Mutations at the Interface of a Two-Helix Minibinder

The target is an ATPase from Amycolatopsis, possibly a single domain of it.

Target sequence: MFERFTGDARAAVVEAQRDALAHNSPEIAPLQVLTALLRVPDSGARRVLHRLGVPAEEIVAEAERVRRRGGISLAEAEALGEFGIDVDEIVDRIERAHGPNALDAARARPGRRGRVPLTGDAKKTLELSLKELVRAGGKRLGSEHILLALAVLRGPASDVLARFGLDAPRLRQAVS

Starting binder sequence: MSEEEKEWRKFTKRVLKFAEEEKDEIMKRLNKDKKAGKYSDEQVQWVRDMLDNMIKGLRKGLK

Structure prediction before any mutation:
Amino acid sequence: MFERFTGDARAAVVEAQRDALAHNSPEIAPLQVLTALLRVPDSGARRVLHRLGVPAEEIVAEAERVRRRGGISLAEAEALGEFGIDVDEIVDRIERAHGPNALDAARARPGRRGRVPLTGDAKKTLELSLKELVRAGGKRLGSEHILLALAVLRGPASDVLARFGLDAPRLRQAVS
Amino acid sequence: MSEEEKEWRKFTKRVLKFAEEEKDEIMKRLNKDKKAGKYSDEQVQWVRDMLDNMIKGLRKGLK
Repeated sequence: MFERFTGDARAAVVEAQRDALAHNSPEIAPLQVLTALLRVPDSGARRVLHRLGVPAEEIVAEAERVRRRGGISLAEAEALGEFGIDVDEIVDRIERAHGPNALDAARARPGRRGRVPLTGDAKKTLELSLKELVRAGGKRLGSEHILLALAVLRGPASDVLARFGLDAPRLRQAVS
Repeated sequence: MSEEEKEWRKFTKRVLKFAEEEKDEIMKRLNKDKKAGKYSDEQVQWVRDMLDNMIKGLRKGLK
């Protein structure tokens, strides 16, 4: 249960569920956890970002660009470019044919849904955040520990954070 | 089925068809390049996995 979570860590989980239901999302991945986390005002995660001089809103905007690309991070898009594949052009062609945000809209099946499940990677993120809490000697899991875990687990969320210079060592130092 | 869901399914089928055609053309080219020695099996599979990941939600949604 979430008895060991701070209020802002709980609020991040609640916001991730709210956002997923509002957008008819079939699952909650680390990227959705990241955006939900940063939407919680006055959170530990936002205070860490403020200390590091990184605007949370720009991280959310980059995460939204990754969502528009169907979950392909900028780093992954660049790697695909080495094979002559321009992902942004593919997305642009889809949007010219079917409207803005067509790829995301096509994933958003209308209708009521119950509790939205976490992906395996989102569950691993929460597990890693507990490890980071223990490493820091803390008693309650805060949104800052979840933020750090998102940088540790390789994937689109860590790629977004890395774009802003937010790797695990830097975040670990700021959280401690 | 609601009218909103029927329209969403029509829209999503069009988007999926477009995306599958893009993927098929890319994979056709990469498999030719692999036979020519330009790419490894692992590289081509990685690209396939990335493109599949990009569109897999569309396939699941139509089920």

Every structure and every binding outcome below is computed, not measured in a laboratory.

1. E4K — predicted call: no difference. Position 4 lies near the start of the binder's helix 1, where Glu4 rests against the target's Pro110. Lys4 keeps that contact. Proline carries no charge, which may be why reversing the charge here matters so little. The working design keeps Glu4.

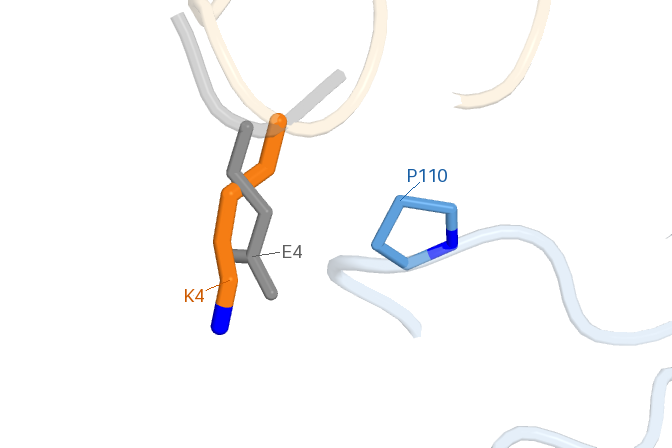
E4K beside the target's Pro110, with the old side chain in gray, the new one in orange and the target in blue. Here and below, any dashes link polar atoms that lie close in one sampled model; the text counts only contacts that most of the models share.

2. For the E22I variant, the predicted strength of binding persists. Glu22, in helix 1, forms a salt bridge with the target's Arg93. Ile22 cannot, but it touches Ile90 and Arg93 instead, while the binder's Glu25 picks up a salt bridge with Arg93. The new greasy contact and the replacement salt bridge plausibly offset the lost charge pair. Glu22 stays in the working design.

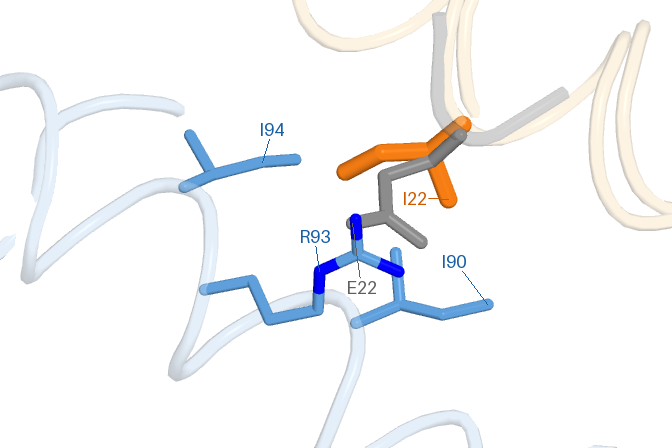
E22I, shown with the target's Ile90, Arg93 and Ile94.

3. Were the binder to take on L58M, the predicted result would be an improvement in binding. Leu58, in helix 2, sits against the target's Leu103, Ala106 and Arg107. In the new model Met58 touches only Ala106, and the binder's Thr12 loses its hydrogen bond to the backbone of Ala106. The contacts therefore don't explain the gain. What can be said is that methionine is also hydrophobic, so the character of the position is preserved. L58M is carried forward.

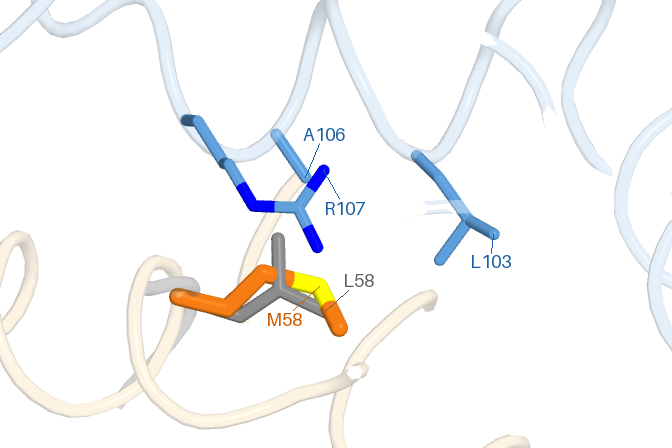
L58M, shown with the target's Leu103, Ala106 and Arg107.

4. Relative to the working design, F18H probably binds the same, according to the prediction. Phe18 is a helix 1 residue lying against the target's Arg93 and Ile94. His18 keeps Ile94, and adds contact and a hydrogen bond with His98. Histidine is aromatic but more polar than phenylalanine, so the new hydrogen bond may make up for the lost greasy surface. Nearby, the binder's Val15 reaches Ala102 and its Glu22 reaches Ile90. Phe18 remains.

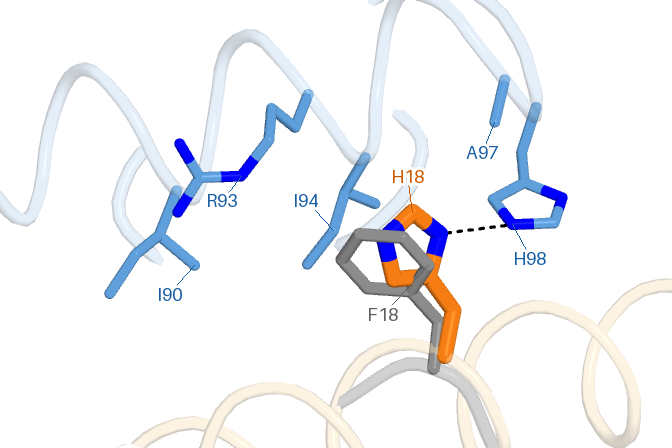
F18H, shown with the target's Ile90, Arg93, Ile94, Ala97 and His98.

5. In this model, L30V appears to leave the binder no better or worse at binding the target. Leu30, toward the end of helix 1, lies against the target's Phe83. The shorter Val30 loses that contact and makes only a faint one with Ile85. The binder's Ile26 gains contact with Ile90, which may compensate. Leu30 is kept.

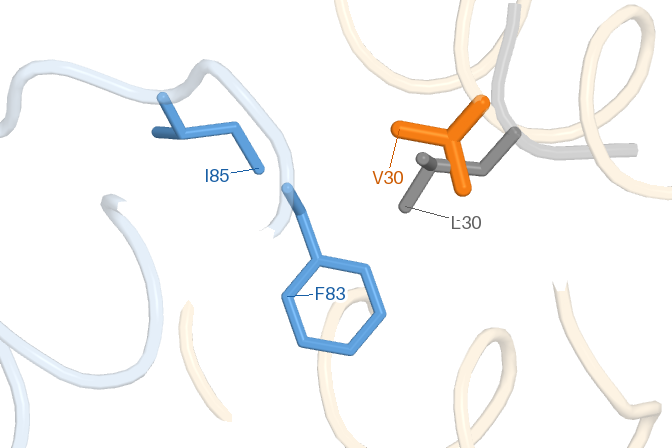
L30V, shown with the target's Phe83 and Ile85.

6. L30Y — predicted call: worse. At the same helix 1 position, Tyr30 looks well placed: it touches the target's Phe83 and Ile85 and hydrogen-bonds to the backbone of Phe83. But the neighboring Arg29 of the binder loses its own hydrogen bonds to the backbone of Phe83 and Gly84. A likely reading is that the larger side chain costs more than it brings, whereas the small valine of the previous step left Arg29's bonds alone. Leu30 stays.

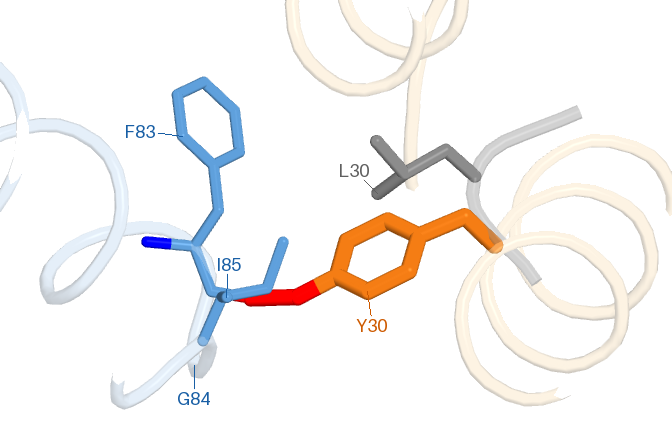
L30Y, shown with the target's Phe83, Gly84 and Ile85.

7. For the M58P variant, the predicted strength of binding persists. This returns to position 58 in helix 2, where the working design now has methionine against the target's Ala106. Pro58 holds the same contact, which fits the lack of change. Proline usually disturbs a helix, so the tolerance is worth noticing, though it is no recommendation. Met58 remains.

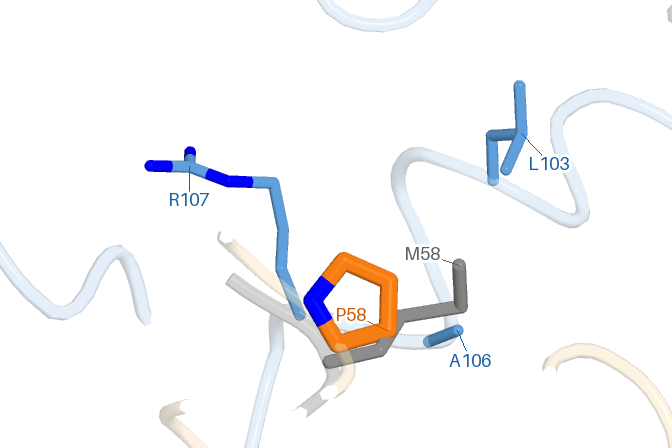
M58P, shown with the target's Leu103, Ala106 and Arg107.

8. Were the binder to take on G61A, the predicted result would be an improvement in binding. Gly61 is near the end of helix 2, and its backbone hydrogen-bonds to the target's Arg109. With Ala61 that bond goes, the new methyl group touches Arg107, and the binder's Thr12 regains its hydrogen bond to the backbone of Ala106. Alanine also favors a helix more than glycine does, so a steadier helix end is one plausible reason for the gain. G61A joins L58M in the working design.

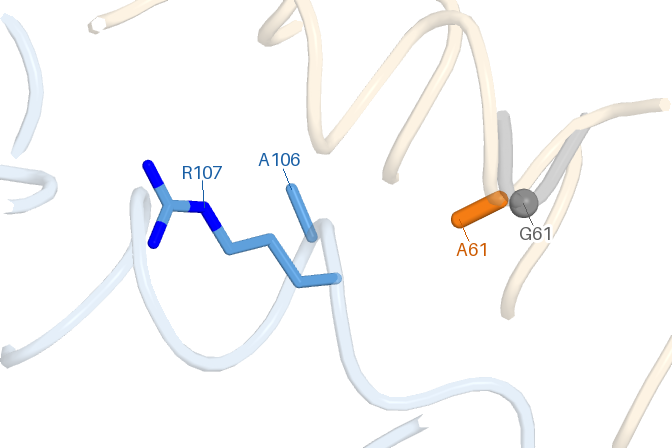
G61A, shown with the target's Ala106 and Arg107.

9. Relative to the working design, M50Q probably binds the same, according to the prediction. Met50, in helix 2, touches the target's Glu76 and Leu80. Gln50 keeps only Leu80. Glutamine is similar in length but polar, and the retained contact may be enough to hold binding level. Met50 stays.

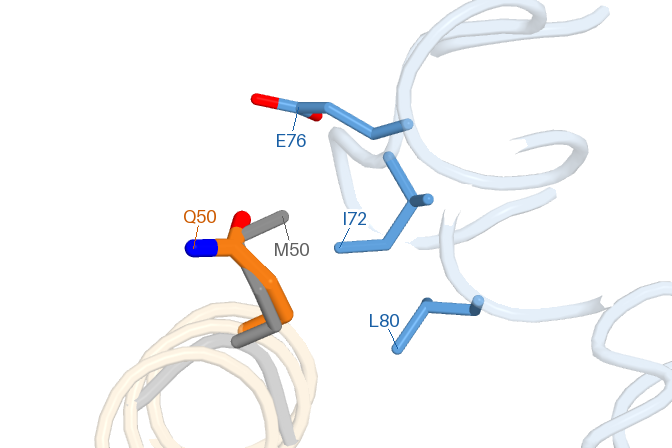
M50Q, shown with the target's Ile72, Glu76 and Leu80.

10. In this model, K60Y appears to leave the binder no better or worse at binding the target. Lys60, near the end of helix 2, forms a salt bridge with the target's Glu27. Tyr60 has no steady contact with the target at all. The salt bridge therefore seems to contribute little, as charge pairs at a wet edge often do. Lys60 is kept.

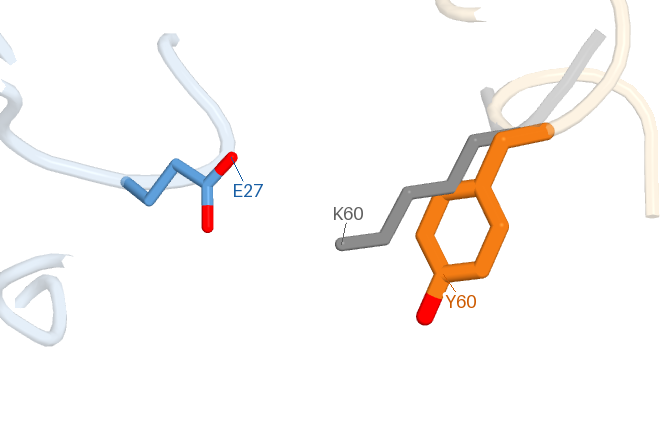
K60Y, shown with the target's Glu27.

11. Q43W — predicted call: much worse. Gln43 sits early in helix 2, against the target's Phe83. Trp43 touches the same phenylalanine, so the listed contacts don't account for so large a loss. Tryptophan is far bulkier than glutamine, and trouble fitting it in is a reasonable guess, but no more than that. Gln43 stays.

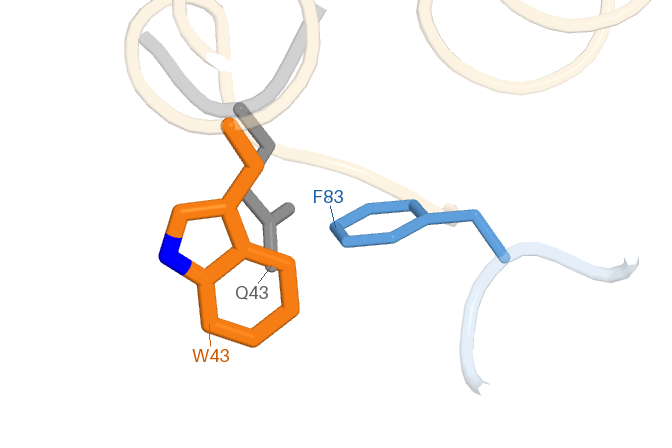
Q43W, shown with the target's Phe83.

12. For the F18H variant, tried again now that the binder carries Ala61, the predicted strength of binding persists. Phe18 in this background touches the target's Arg93, Ile94 and Ala97. His18 trades Arg93 and Ala97 for contact and a hydrogen bond with His98, keeping Ile94. The balance suggested in step 4, polar gain against greasy loss, still fits. Phe18 remains.

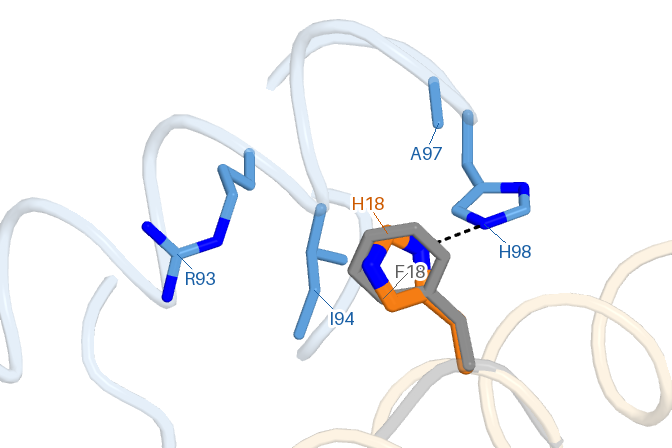
F18H in the later background, shown with the target's Arg93, Ile94, Ala97 and His98.

13. Were the binder to take on R9K, the predicted result would be no change in binding. Arg9, in helix 1, lies near the target's Arg109, placing two positive charges close together. Lys9 is positive too, so the unfavorable pairing survives, which suits a flat outcome. The backbone of the binder's Ala61 gains a hydrogen bond to Arg109, and Trp8 gains one to the backbone of Ala108, without visible benefit. Arg9 stays.

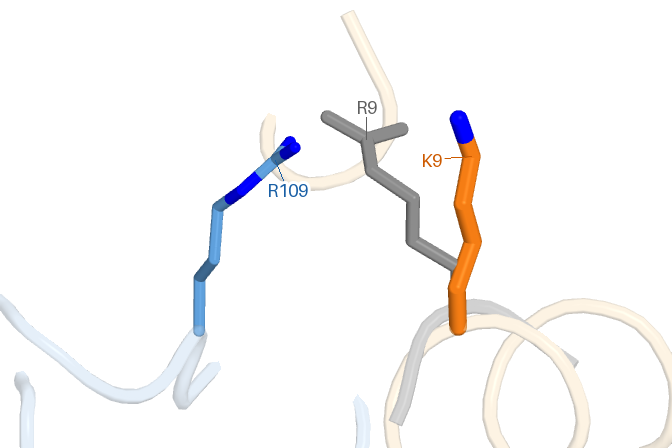
R9K, shown with the target's Arg109.

14. Relative to the working design, E5D probably binds the same, according to the prediction. Glu5, in helix 1, forms a salt bridge with the target's Arg109. Asp5 is one carbon shorter but has the same charge, and it keeps the bridge, a likely reason for the level result. The backbone of the binder's Lys63 does lose a hydrogen bond to Arg109. Glu5 is kept.

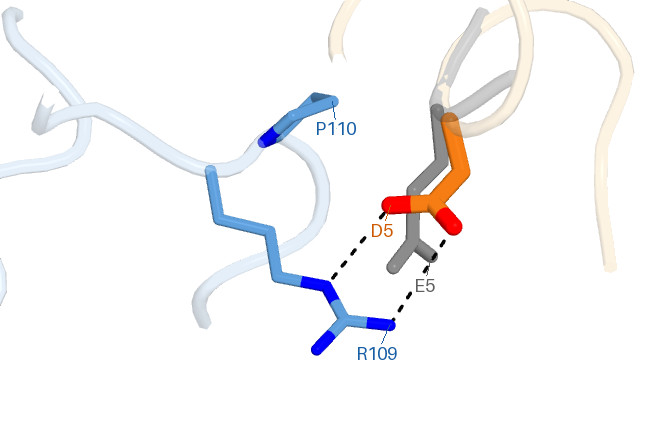
E5D, shown with the target's Arg109 and Pro110.

15. In this model, W8Q appears to leave the binder better at binding the target. Trp8, in helix 1, lies over the target's Ala106, Ala108, Arg109 and Pro110 and hydrogen-bonds to the backbone of Ala105. Gln8 keeps the hydrogen bond, Ala108 and Pro110, but gives up the rest. Elsewhere the binder loses Glu5's salt bridge with Arg109 and Ala61's contact with Arg107, while Arg9 is no longer crowded against Arg109. Fewer contacts with a better outcome is not something the contact list explains; relief of that like-charge pairing is one possibility. W8Q is carried forward.

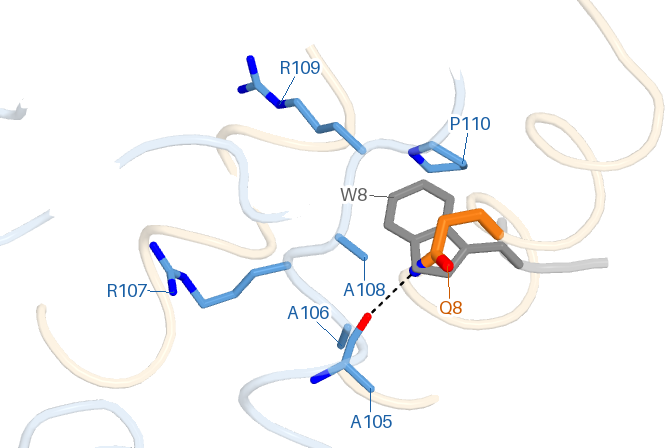
W8Q, shown with the target's Ala105, Ala106, Arg107, Ala108, Arg109 and Pro110.

16. M50K — predicted call: no difference. Met50 in helix 2 again touches the target's Glu76 and Leu80. Lys50 holds both and adds a salt bridge with Glu76. The opposite charges match, yet the gain may be offset by the cost of stripping water from them. Met50 stays.

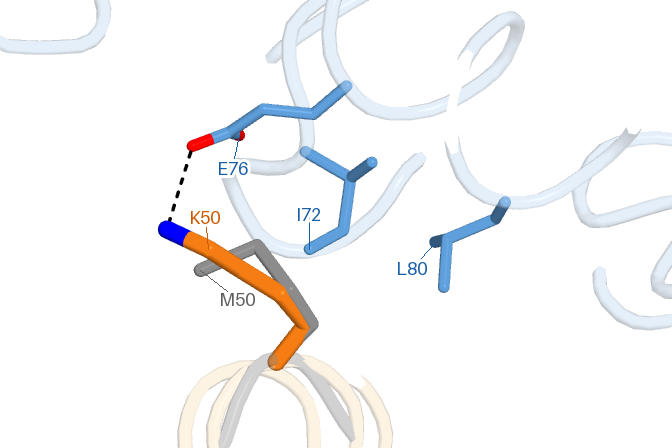
M50K, shown with the target's Ile72, Glu76 and Leu80.

17. For the Y39W variant, the predicted strength of binding persists. Tyr39 is in the loop between the helices, against the target's Phe83. Trp39 makes the same contact, and since both side chains are large and aromatic, an even result is reasonable. Tyr39 is kept.

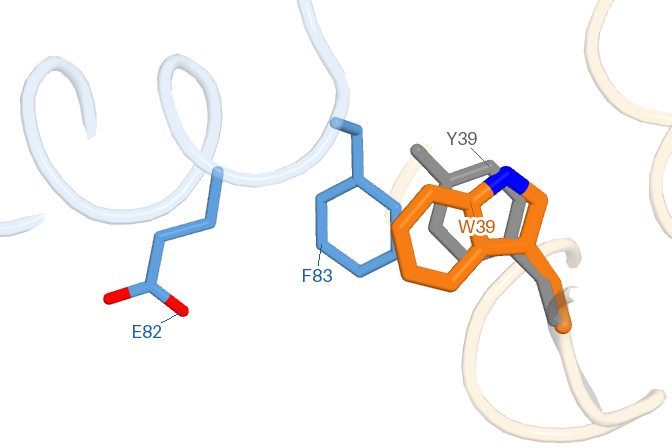
Y39W, shown with the target's Glu82 and Phe83.

18. Were the binder to take on W46Y, the predicted result would be no change in binding. Trp46, in helix 2, covers the target's Ala79, Leu80 and Phe83. The smaller Tyr46 loses Leu80 but keeps the other two, and its aromatic ring probably preserves enough of the contact. Trp46 stays.

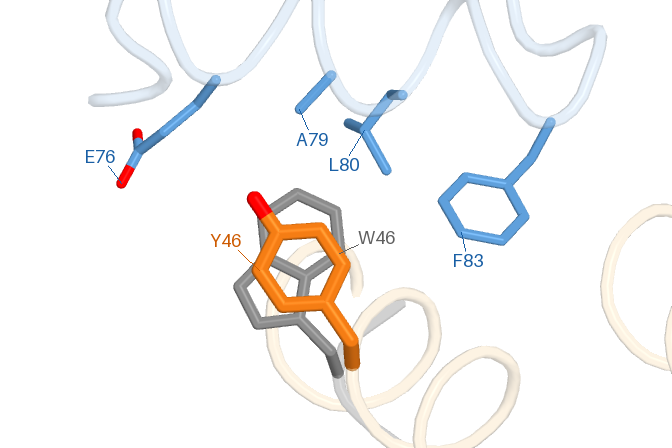
W46Y, shown with the target's Glu76, Ala79, Leu80 and Phe83.

The best design overall is therefore the one reached at step 15, carrying L58M, G61A and W8Q. It is predicted to bind far more strongly than the starting binder.

Final binder sequence: MSEEEKEQRKFTKRVLKFAEEEKDEIMKRLNKDKKAGKYSDEQVQWVRDMLDNMIKGMRKALK

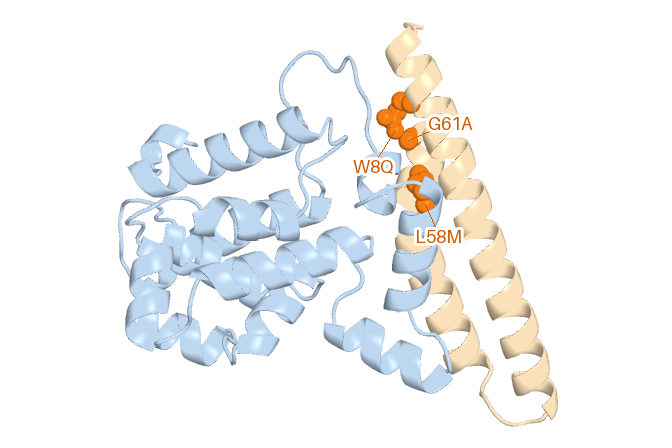
The whole final complex, with the target in pale blue, the binder in pale orange and the changed side chains as orange spheres.

What does this target want from a binder? The predictions favor a greasy central stripe. From helix 1, Phe11, Val15 and Phe18 cover the target's helical surface from Arg93 to Ala106; from helix 2, Trp46, Val47, Met50 and Met54 cover Ile72 to Ile85 and Leu103. Most of these were never varied, so their importance is inferred from contacts. Where variants exist, there is latitude: position 18 accepts histidine, 46 accepts tyrosine, and 50 accepts glutamine or lysine.

Around Phe83, size needs care. An aromatic residue suits loop position 39, but tyrosine at 30 and especially tryptophan at 43 are predicted to hurt. Keep Leu30 or a small valine, keep Gln43, and protect Arg29's hydrogen bonds to the backbone of Phe83 and Gly84.

Near the target's Ala105 to Pro110, the predictions favor glutamine at 8, methionine at 58 and alanine at 61, each of which helped when changed alone. Charge pairs at the edges look replaceable: losing the one at 60, or exchanging the one at 22, made no predicted difference. The broader lesson is that counting contacts is not enough, since two of the three helpful mutations left the binder with fewer.